# Editing a minibinder against a Peronospora jacalin-type lectin

The target is the jacalin-type lectin domain-containing protein from Peronospora, possibly a single domain of it.

Target sequence: MLRLFVAALALIAGRVAASKNHTKVGRLFGGNTGRPFSDMDFVLRGQTVTSIKIRYGERVDGVGLGITQSSGKYEEMYHGGNTGNEHVWSLSQHEIITAIECHWRVKDGEIRIFYIEFMTSDRSISGGIPTRNIGSETAPSGHRLGGLYGTSGAGLNSVGAIWTRLE

Starting binder: DDDDDNALDVFVLVDEDEDDGSASVYALVRSGDDEDTPFTQIFIDIDGASETDGDSPYTATLTEDGDTLTFTISNDTTTATFTFELD

Modelled complex:
């Protein structure tokens, strides 16, 4: 009885990109199992992405964006597990992320992300091992990557962009 | 618990088109709380058009009344309702 009430009500994780609606939800790449995650609450705060973290080995174990508030406070929105090797890239002051590319495949009966690439205004940043199942998306006009959503567990199962307006 | 077999695990993102004020919902829905159970992906807009990634055991509606957007999602026994305030 208690668990049913919690499950029915607590499974509602409605987060709304409704105020001014400066965001666009991108396509989800990969599988559809695992625990859902979303950076939307941070994107709606209008914060600037200042770093990319990817943990990978033979697959993408996890991915995260770092944000720095105007106060200088730093937060990391990391999703996935703690295996694989950690790689972190700091973005320069005006560097924005303009595209995402994801590769997936079946492993142990489940679809998982094996490769992720971020295109910035200056460079390409990537991790993992390319596969033949490829999806990519470019930021809508006037937008940049503000956050991610998807599903994760021990690794990254699926991922999509949350695009946010430049100004 | 037997009741948990019909619980809904729902994840909802709302997207509002700034240019014409239309709204849509992107949802991941599964029955039960097992992380290995696949989500069904559901897209529905305010005009009632909906898309899923295959045959869906769920019924979804999206309605607007004034500044209030209401999304419902149900299986045979359980309904989840999400209410959002628009600008």
């Amino acid at each position: 009885m208690l668990r049913l009430f919690v499950a029915a009500l607590a499974l509602i994780a409605g987060r709304v990109a409704a105020s001014k609606n400066h965001t666009k939800v991108g396509r989800l790449f990969g599988g559809n199992t695992g625990r859902p995650f979303s950076d939307m609450d941070f994107v709606l705060r209008g914060q600037t992405v200042t770093s990319i973290k990817i943990r990978y080995g033979e697959r993408v174990d996890g991915v995260g964006l770092g944000i720095t508030q105007s106060s200088g406070k730093y937060e990391e929105m990391y999703h996935g597990g703690n295996t694989g090797n950690e790689h972190v890239w700091s973005l320069s002051q005006h560097e924005i992320i303009t595209a995402i590319e994801c590769h997936w495949r079946v492993k142990d009966g489940e679809i998982r992300i094996f490769y992720i690439e971020f295109m910035t205004s200056d460079r390409s940043i990537s991790g993992g091992i390319p596969t033949r199942n490829i999806g990519s998306e470019t930021a809508p006009s006037g937008h940049r990557l503000g956050g991610l959503y998807g599903t994760s567990g021990a690794g990254l199962n699926s991922v999509g962009a949350i695009w946010t307006r430049l100004e | 618990d037997d009741d948990d077999d019909n619980a809904l695990d729902v994840f909802v993102l709302v997207d509002e088109d700034e240019d014409d004020g239309s709204a849509s919902v992107y949802a991941l829905v599964r029955s039960g709380d097992d992380e290995d159970t696949p989500f069904t992906q559901i897209f529905i807009d305010i005009d009632g058009a909906s898309e899923t990634d295959g045959d869906s055991p769920y019924t979804a509606t999206l309605t607007e009344d004034g500044d209030t957007l209401t999304f419902t999602i149900s299986n045979d026994t359980t309904t989840a309702t999400f209410t959002f305030e628009l600008d």

All structures and binding outcomes here are computational predictions, and none has been measured.

## The first strand and the N-terminal helix

The first design changes L to N at position 13 and E to I at position 18. Binder L13 packs against target V25, M40 and Y149, and E18 forms a salt bridge with target R165. The pair is predicted to be harmful, and no reliable pose emerges. A polar amide may suit that hydrophobic patch poorly, but the lost charge could also matter.

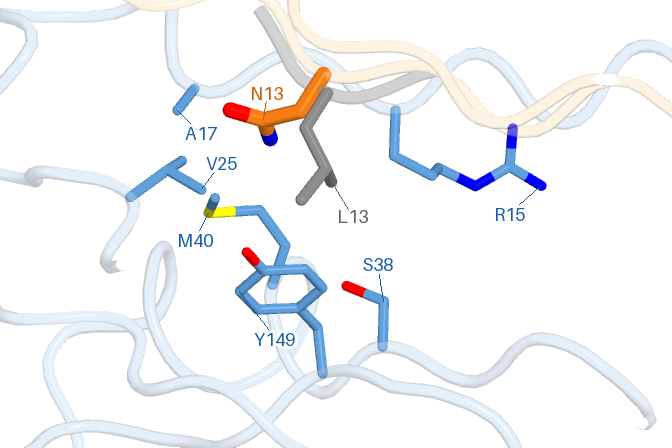
L to N at position 13, laid onto the earlier pose near target V25, M40 and Y149, with the old side chain gray, the new one orange and target residues blue. Throughout, dashed lines are the polar contacts of just the one model drawn; only those that persist from model to model count as bonds in the text.

The next design combines D to E at position 4 with D to L at position 9. Binder D4 grazes target R3, while D9 has no consistent partner. A large predicted loss follows, leaving the binder's placement uncertain. Such sparse contacts do not explain it.

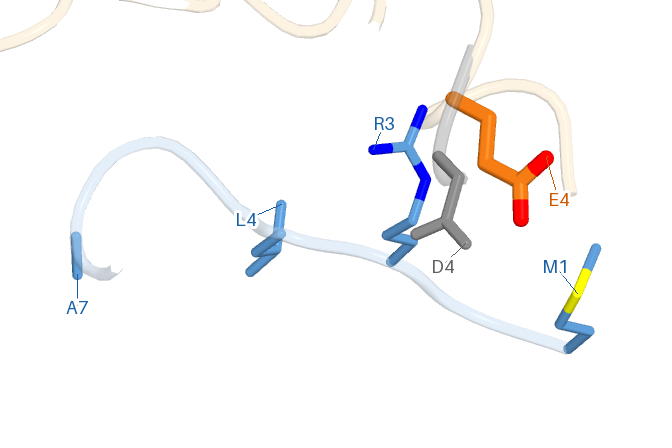
D to E at position 4, with target M1, R3, L4 and A7.

V to L at position 14 alters a binder residue with no stable hold on the target. The result is a predicted loss. L14 makes backbone hydrogen bonds with target A17 and S19 and packs against A18, but the binder shifts, losing its salt bridges to target R165 and R3 and its contact with target L28. The local pairing seems not to repay those costs.

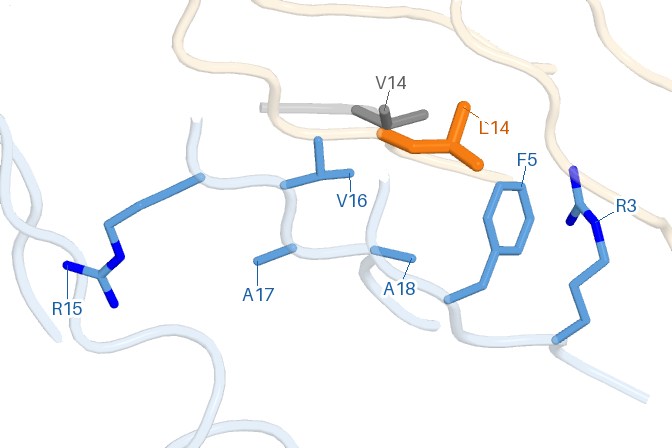
V to L at position 14, with target R15, V16, A17 and A18.

D to L at position 15 comes with E to V at position 16. Binder D15 brushes target N21 and T23 to V25, and E16 rests against N21, sharing a backbone hydrogen bond. This design is predicted to be very harmful and has no dependable pose. Leucine may be a poor match for the polar neighbors of position 15, though neither edit is isolated.

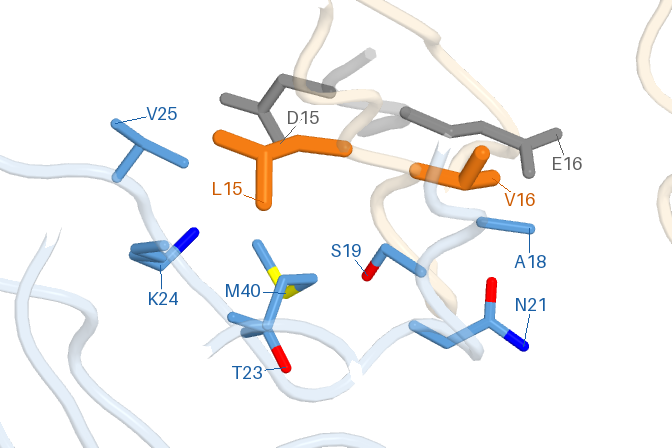
D to L at position 15 and E to V at position 16, with target N21, T23, K24 and V25.

## The long loop and the chain ends

Another design changes E to Q at position 35 and F to A at position 82. Binder E35 pairs its backbone with target G34 and forms a salt bridge with R35, whereas F82 makes no lasting target contact. The predicted loss is large, and the complex is poorly defined. Glutamine cannot keep the salt bridge, and alanine might weaken the binder's own packing.

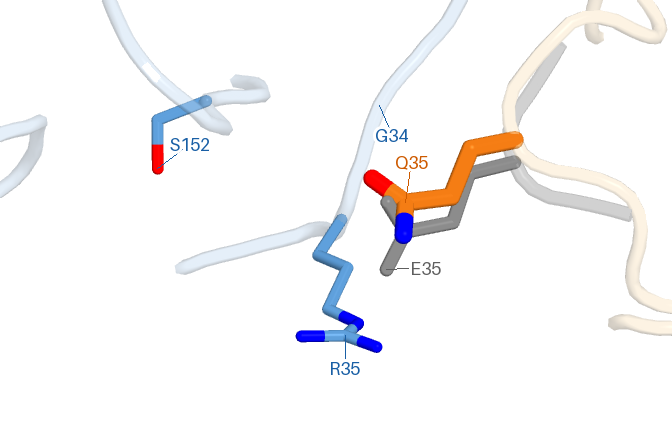
E to Q at position 35, with target G34, R35 and S152.

E to Q at position 35 returns alongside V to I at position 14, again replacing the partner of target R35 and a valine without consistent contacts. The outcome is another large predicted loss without a reliable pose. The shared edit suggests that the charge at position 35 matters, although it is never tested alone.

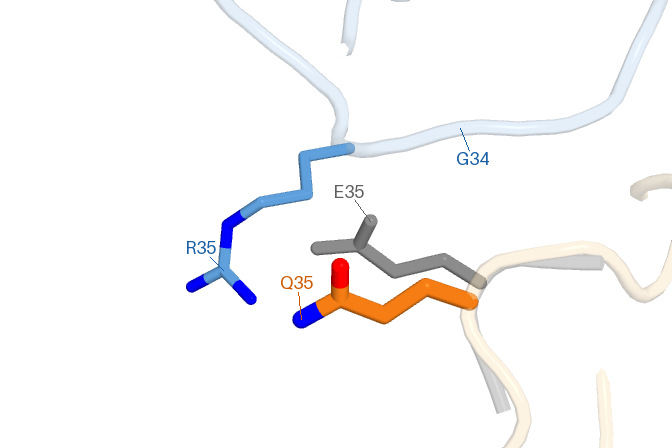
E to Q at position 35, laid onto the earlier pose beside target G34 and R35.

At the binder's ends, D to S at position 1 accompanies D to Y at position 87. D1 only skims target R3, and D87 lies against target S19. Together the edits are predicted to be harmful. S1 has no regular partner, Y87 moves onto target A17, and the pose shifts. The bulky ring may displace the binder, but the cause is unclear.

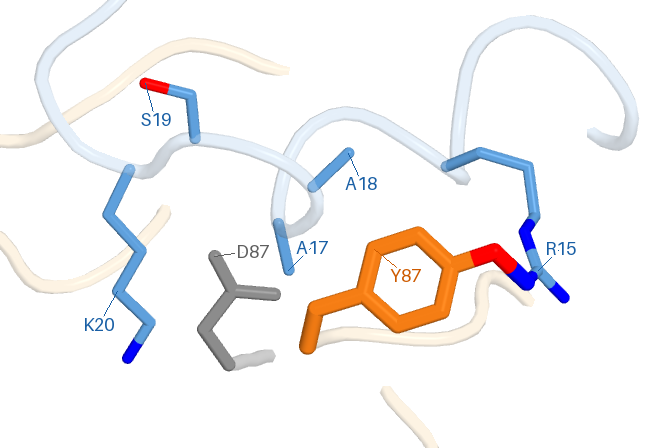
D to Y at position 87, with target A17, A18, S19 and K20.

D to N at position 15 is paired with F to Q at position 39. Binder D15 lightly touches the target around T23, while F39 packs against target N32, P36 and T151 and bonds to N32 through the backbone. A predicted loss results, with no trustworthy pose. Glutamine probably replaces the ring's broad packing surface poorly, though neutralizing D15 may contribute.

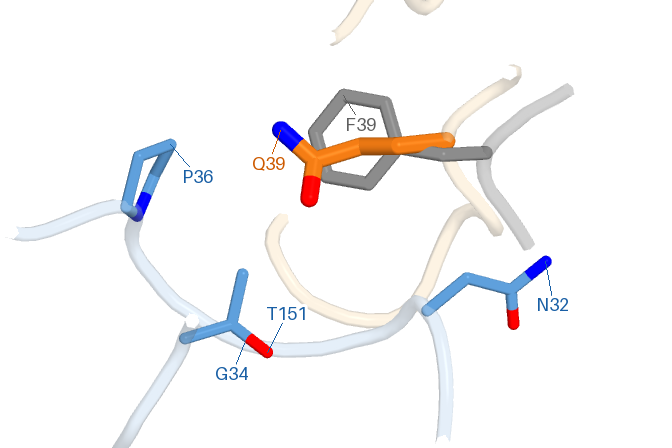
F to Q at position 39, with target N32, G34, P36 and T151.

## The first strand and the neighboring loop

The next design makes E to V at position 16 and D to S at position 36. Binder E16 contacts target N21, and D36 sits near the like charge of target E110. The combination is predicted to be helpful and becomes the current lead. V16 pairs backbone to backbone with N21, and S36 only brushes target T33 and E110. The pose shifts, moving binder Y26 from target Y149 to V25.

Valine's preference for strands and relief of charge repulsion could both contribute. Since V16 also appears in the earlier loss with L15, its effect may depend on the accompanying edit.

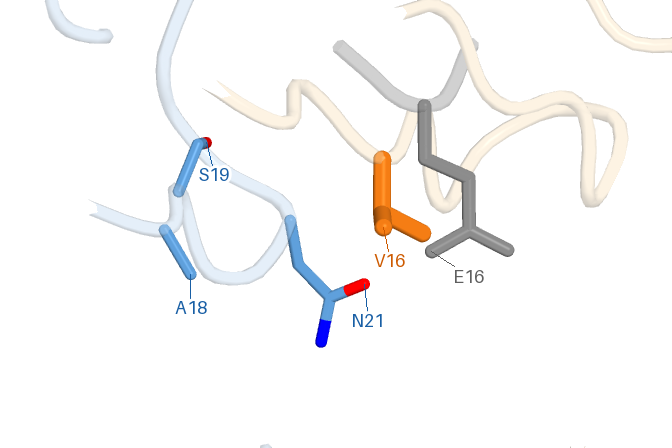
E to V at position 16, with target A18, S19 and N21.

F to L at position 11 replaces a ring that, in the current lead, packs against target R15, P36, F37 and S38. This edit brings a predicted gain and is carried forward. L11 keeps R15 and P36 and reaches Y149. Binder D15 gains a hydrogen bond to target T23 and binder F84 meets target A18, while binder P38 and F82 lose contacts. The smaller hydrophobic side chain may let the strand settle more closely.

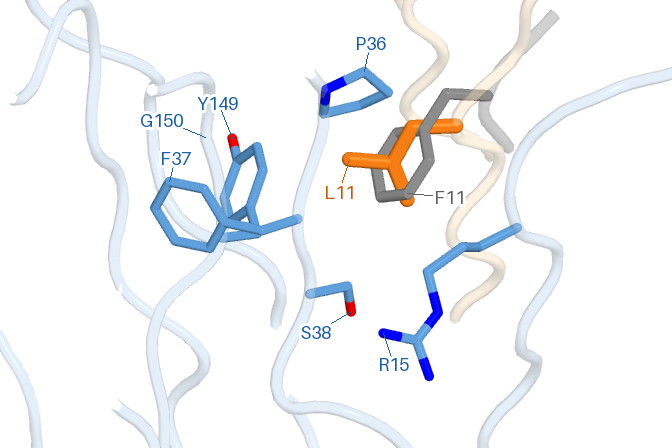
F to L at position 11, with target R15, P36, F37, S38 and Y149.

## The C-terminal strand and the first strand

F to I at position 84 alters a binder residue lying against target L4, V16 and A18. It is predicted to be harmless but no better, so the current lead stands. I84 keeps only L4, and the bond from binder D15 to target T23 disappears. Neither the full ring nor that bond appears essential.

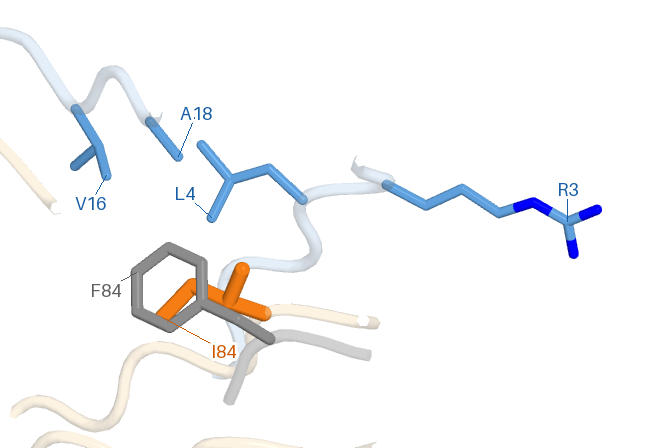
F to I at position 84, with target R3, L4, V16 and A18.

D to E at position 9 is combined with E to D at position 85. Binder D9 now grazes target A13, G14 and P36, while E85 pairs its backbone with target R3 and packs against F5. Although both edits preserve charge, they give a predicted loss.

E9 packs against P36 and forms a salt bridge with target R35, which binder E35 loses. Binder R30 ends up near that same arginine, a like charge, and D85 retains only faint contact with target L2 and R3. Competition for R35 and weaker strand pairing are both plausible causes.

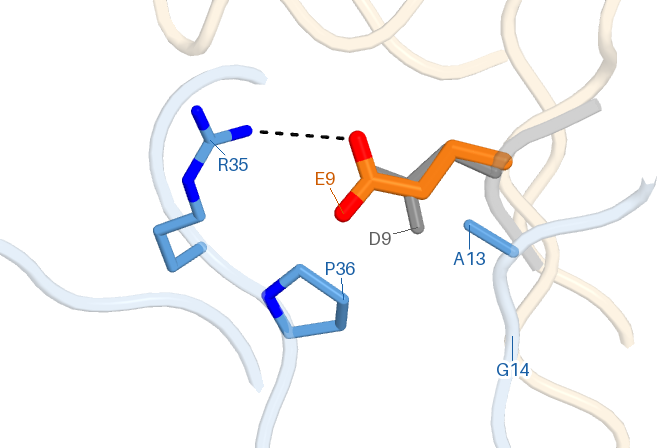
D to E at position 9, with target A13, G14, R35 and P36.

## The second strand and its surroundings

L to F at position 28 comes with D to E at position 53. Binder L28 packs against the target's own L28, and D53 has no stable target contact. The design is predicted to be very harmful, with no convincing pose. The ring may crowd a contact suited to leucine, though the other edit cannot be excluded.

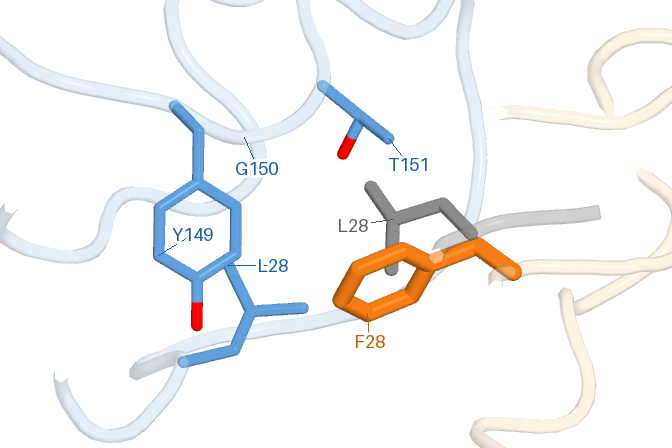
L to F at position 28, with target L28, Y149, G150 and T151.

E to D at position 18 joins Y to H at position 26. In the current lead, binder E18 forms a salt bridge with target K20 and hydrogen bonds with N21, while Y26 packs against target V25 and bonds to its backbone. A predicted gain makes this the current lead.

D18 keeps the salt bridge and hydrogen bonds, and now packs against N21 instead of K20. H26 retains the packing without the hydrogen bond, and binder E85 gains a salt bridge with target R3. Shorter side chains may fit better here, but the credit cannot be divided.

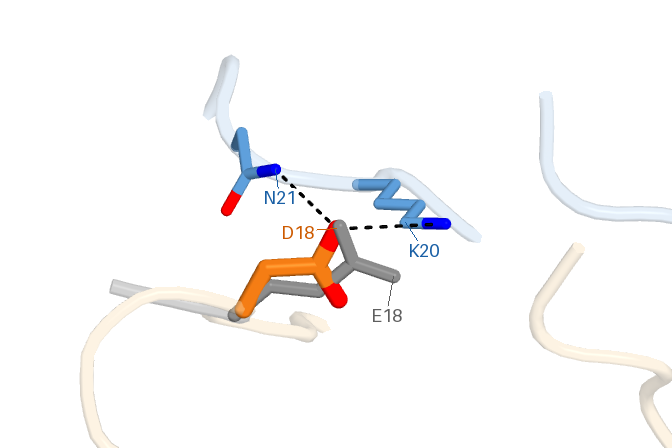
E to D at position 18, with target K20 and N21.

V to L at position 14 is tried on this background, where binder V14 already pairs with target A17 and S19 and packs against A18. The predicted effect is neutral, and valine stays. L14 repeats those contacts, while binder F39 loses its packing on target N32 and binder E85 its salt bridge. With the backbone pairing in place, leucine seems to add nothing, and its earlier cost apparently depends on context.

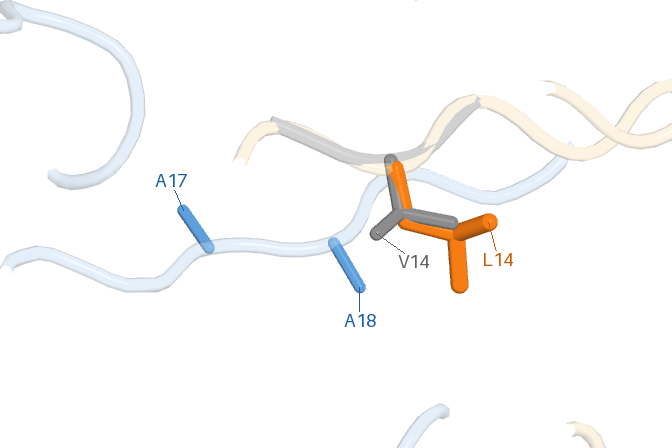
V to L at position 14, with target A17 and A18.

## What the target wants from a binder

The best design carries L11, V16, D18, H26 and S36. It shows a large predicted gain over the start and a confidently modelled interface.

Final binder: DDDDDNALDVLVLVDVDDDDGSASVHALVRSGDDESTPFTQIFIDIDGASETDGDSPYTATLTEDGDTLTFTISNDTTTATFTFELD

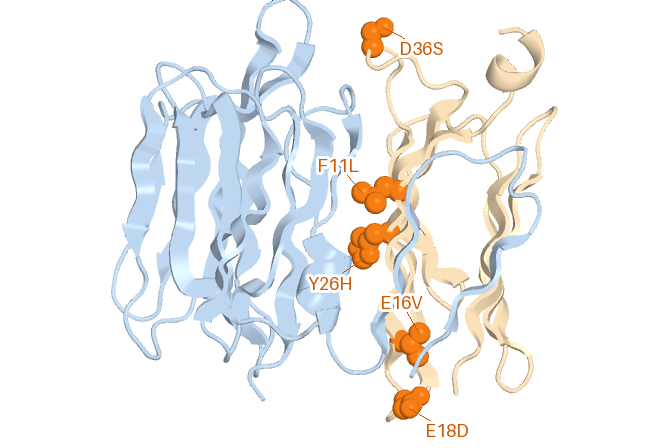
The final complex, with the target pale blue, the binder pale orange and side chains that differ from the start as orange spheres.

The predictions favor backbone pairing with the target's N-terminal stretch. Binder positions 8, 10, 12, 14 and 16 follow target L11 to N21, while positions 81, 83, 85 and 87 follow target A7 back to M1. Valine suits positions 14 and 16, and position 84 accepts phenylalanine or isoleucine.

Hydrophobic side chains also carry the modelled interface. Leucine at position 11 has the clearest support, from an isolated edit. Paired edits suggest keeping binder L13 against target V25, M40 and Y149, binder L28 against target L28, and binder F39 against target P36 and T151. Histidine suffices at position 26.

The favored acids have specific partners: binder D18 with target K20, binder E35 with target R35, and binder E85 with target R3. Binder D15 bonds to target T23, and a neutral serine at position 36 avoids facing target E110 with a like charge.

With the caution that most edits come in pairs, the predictions argue against polar replacements at positions 13 and 39, aromatic bulk at 28 and 87, removing the acid at 15 or 35, shortening the acid at 85, and a longer acid at 9 that may compete for target R35.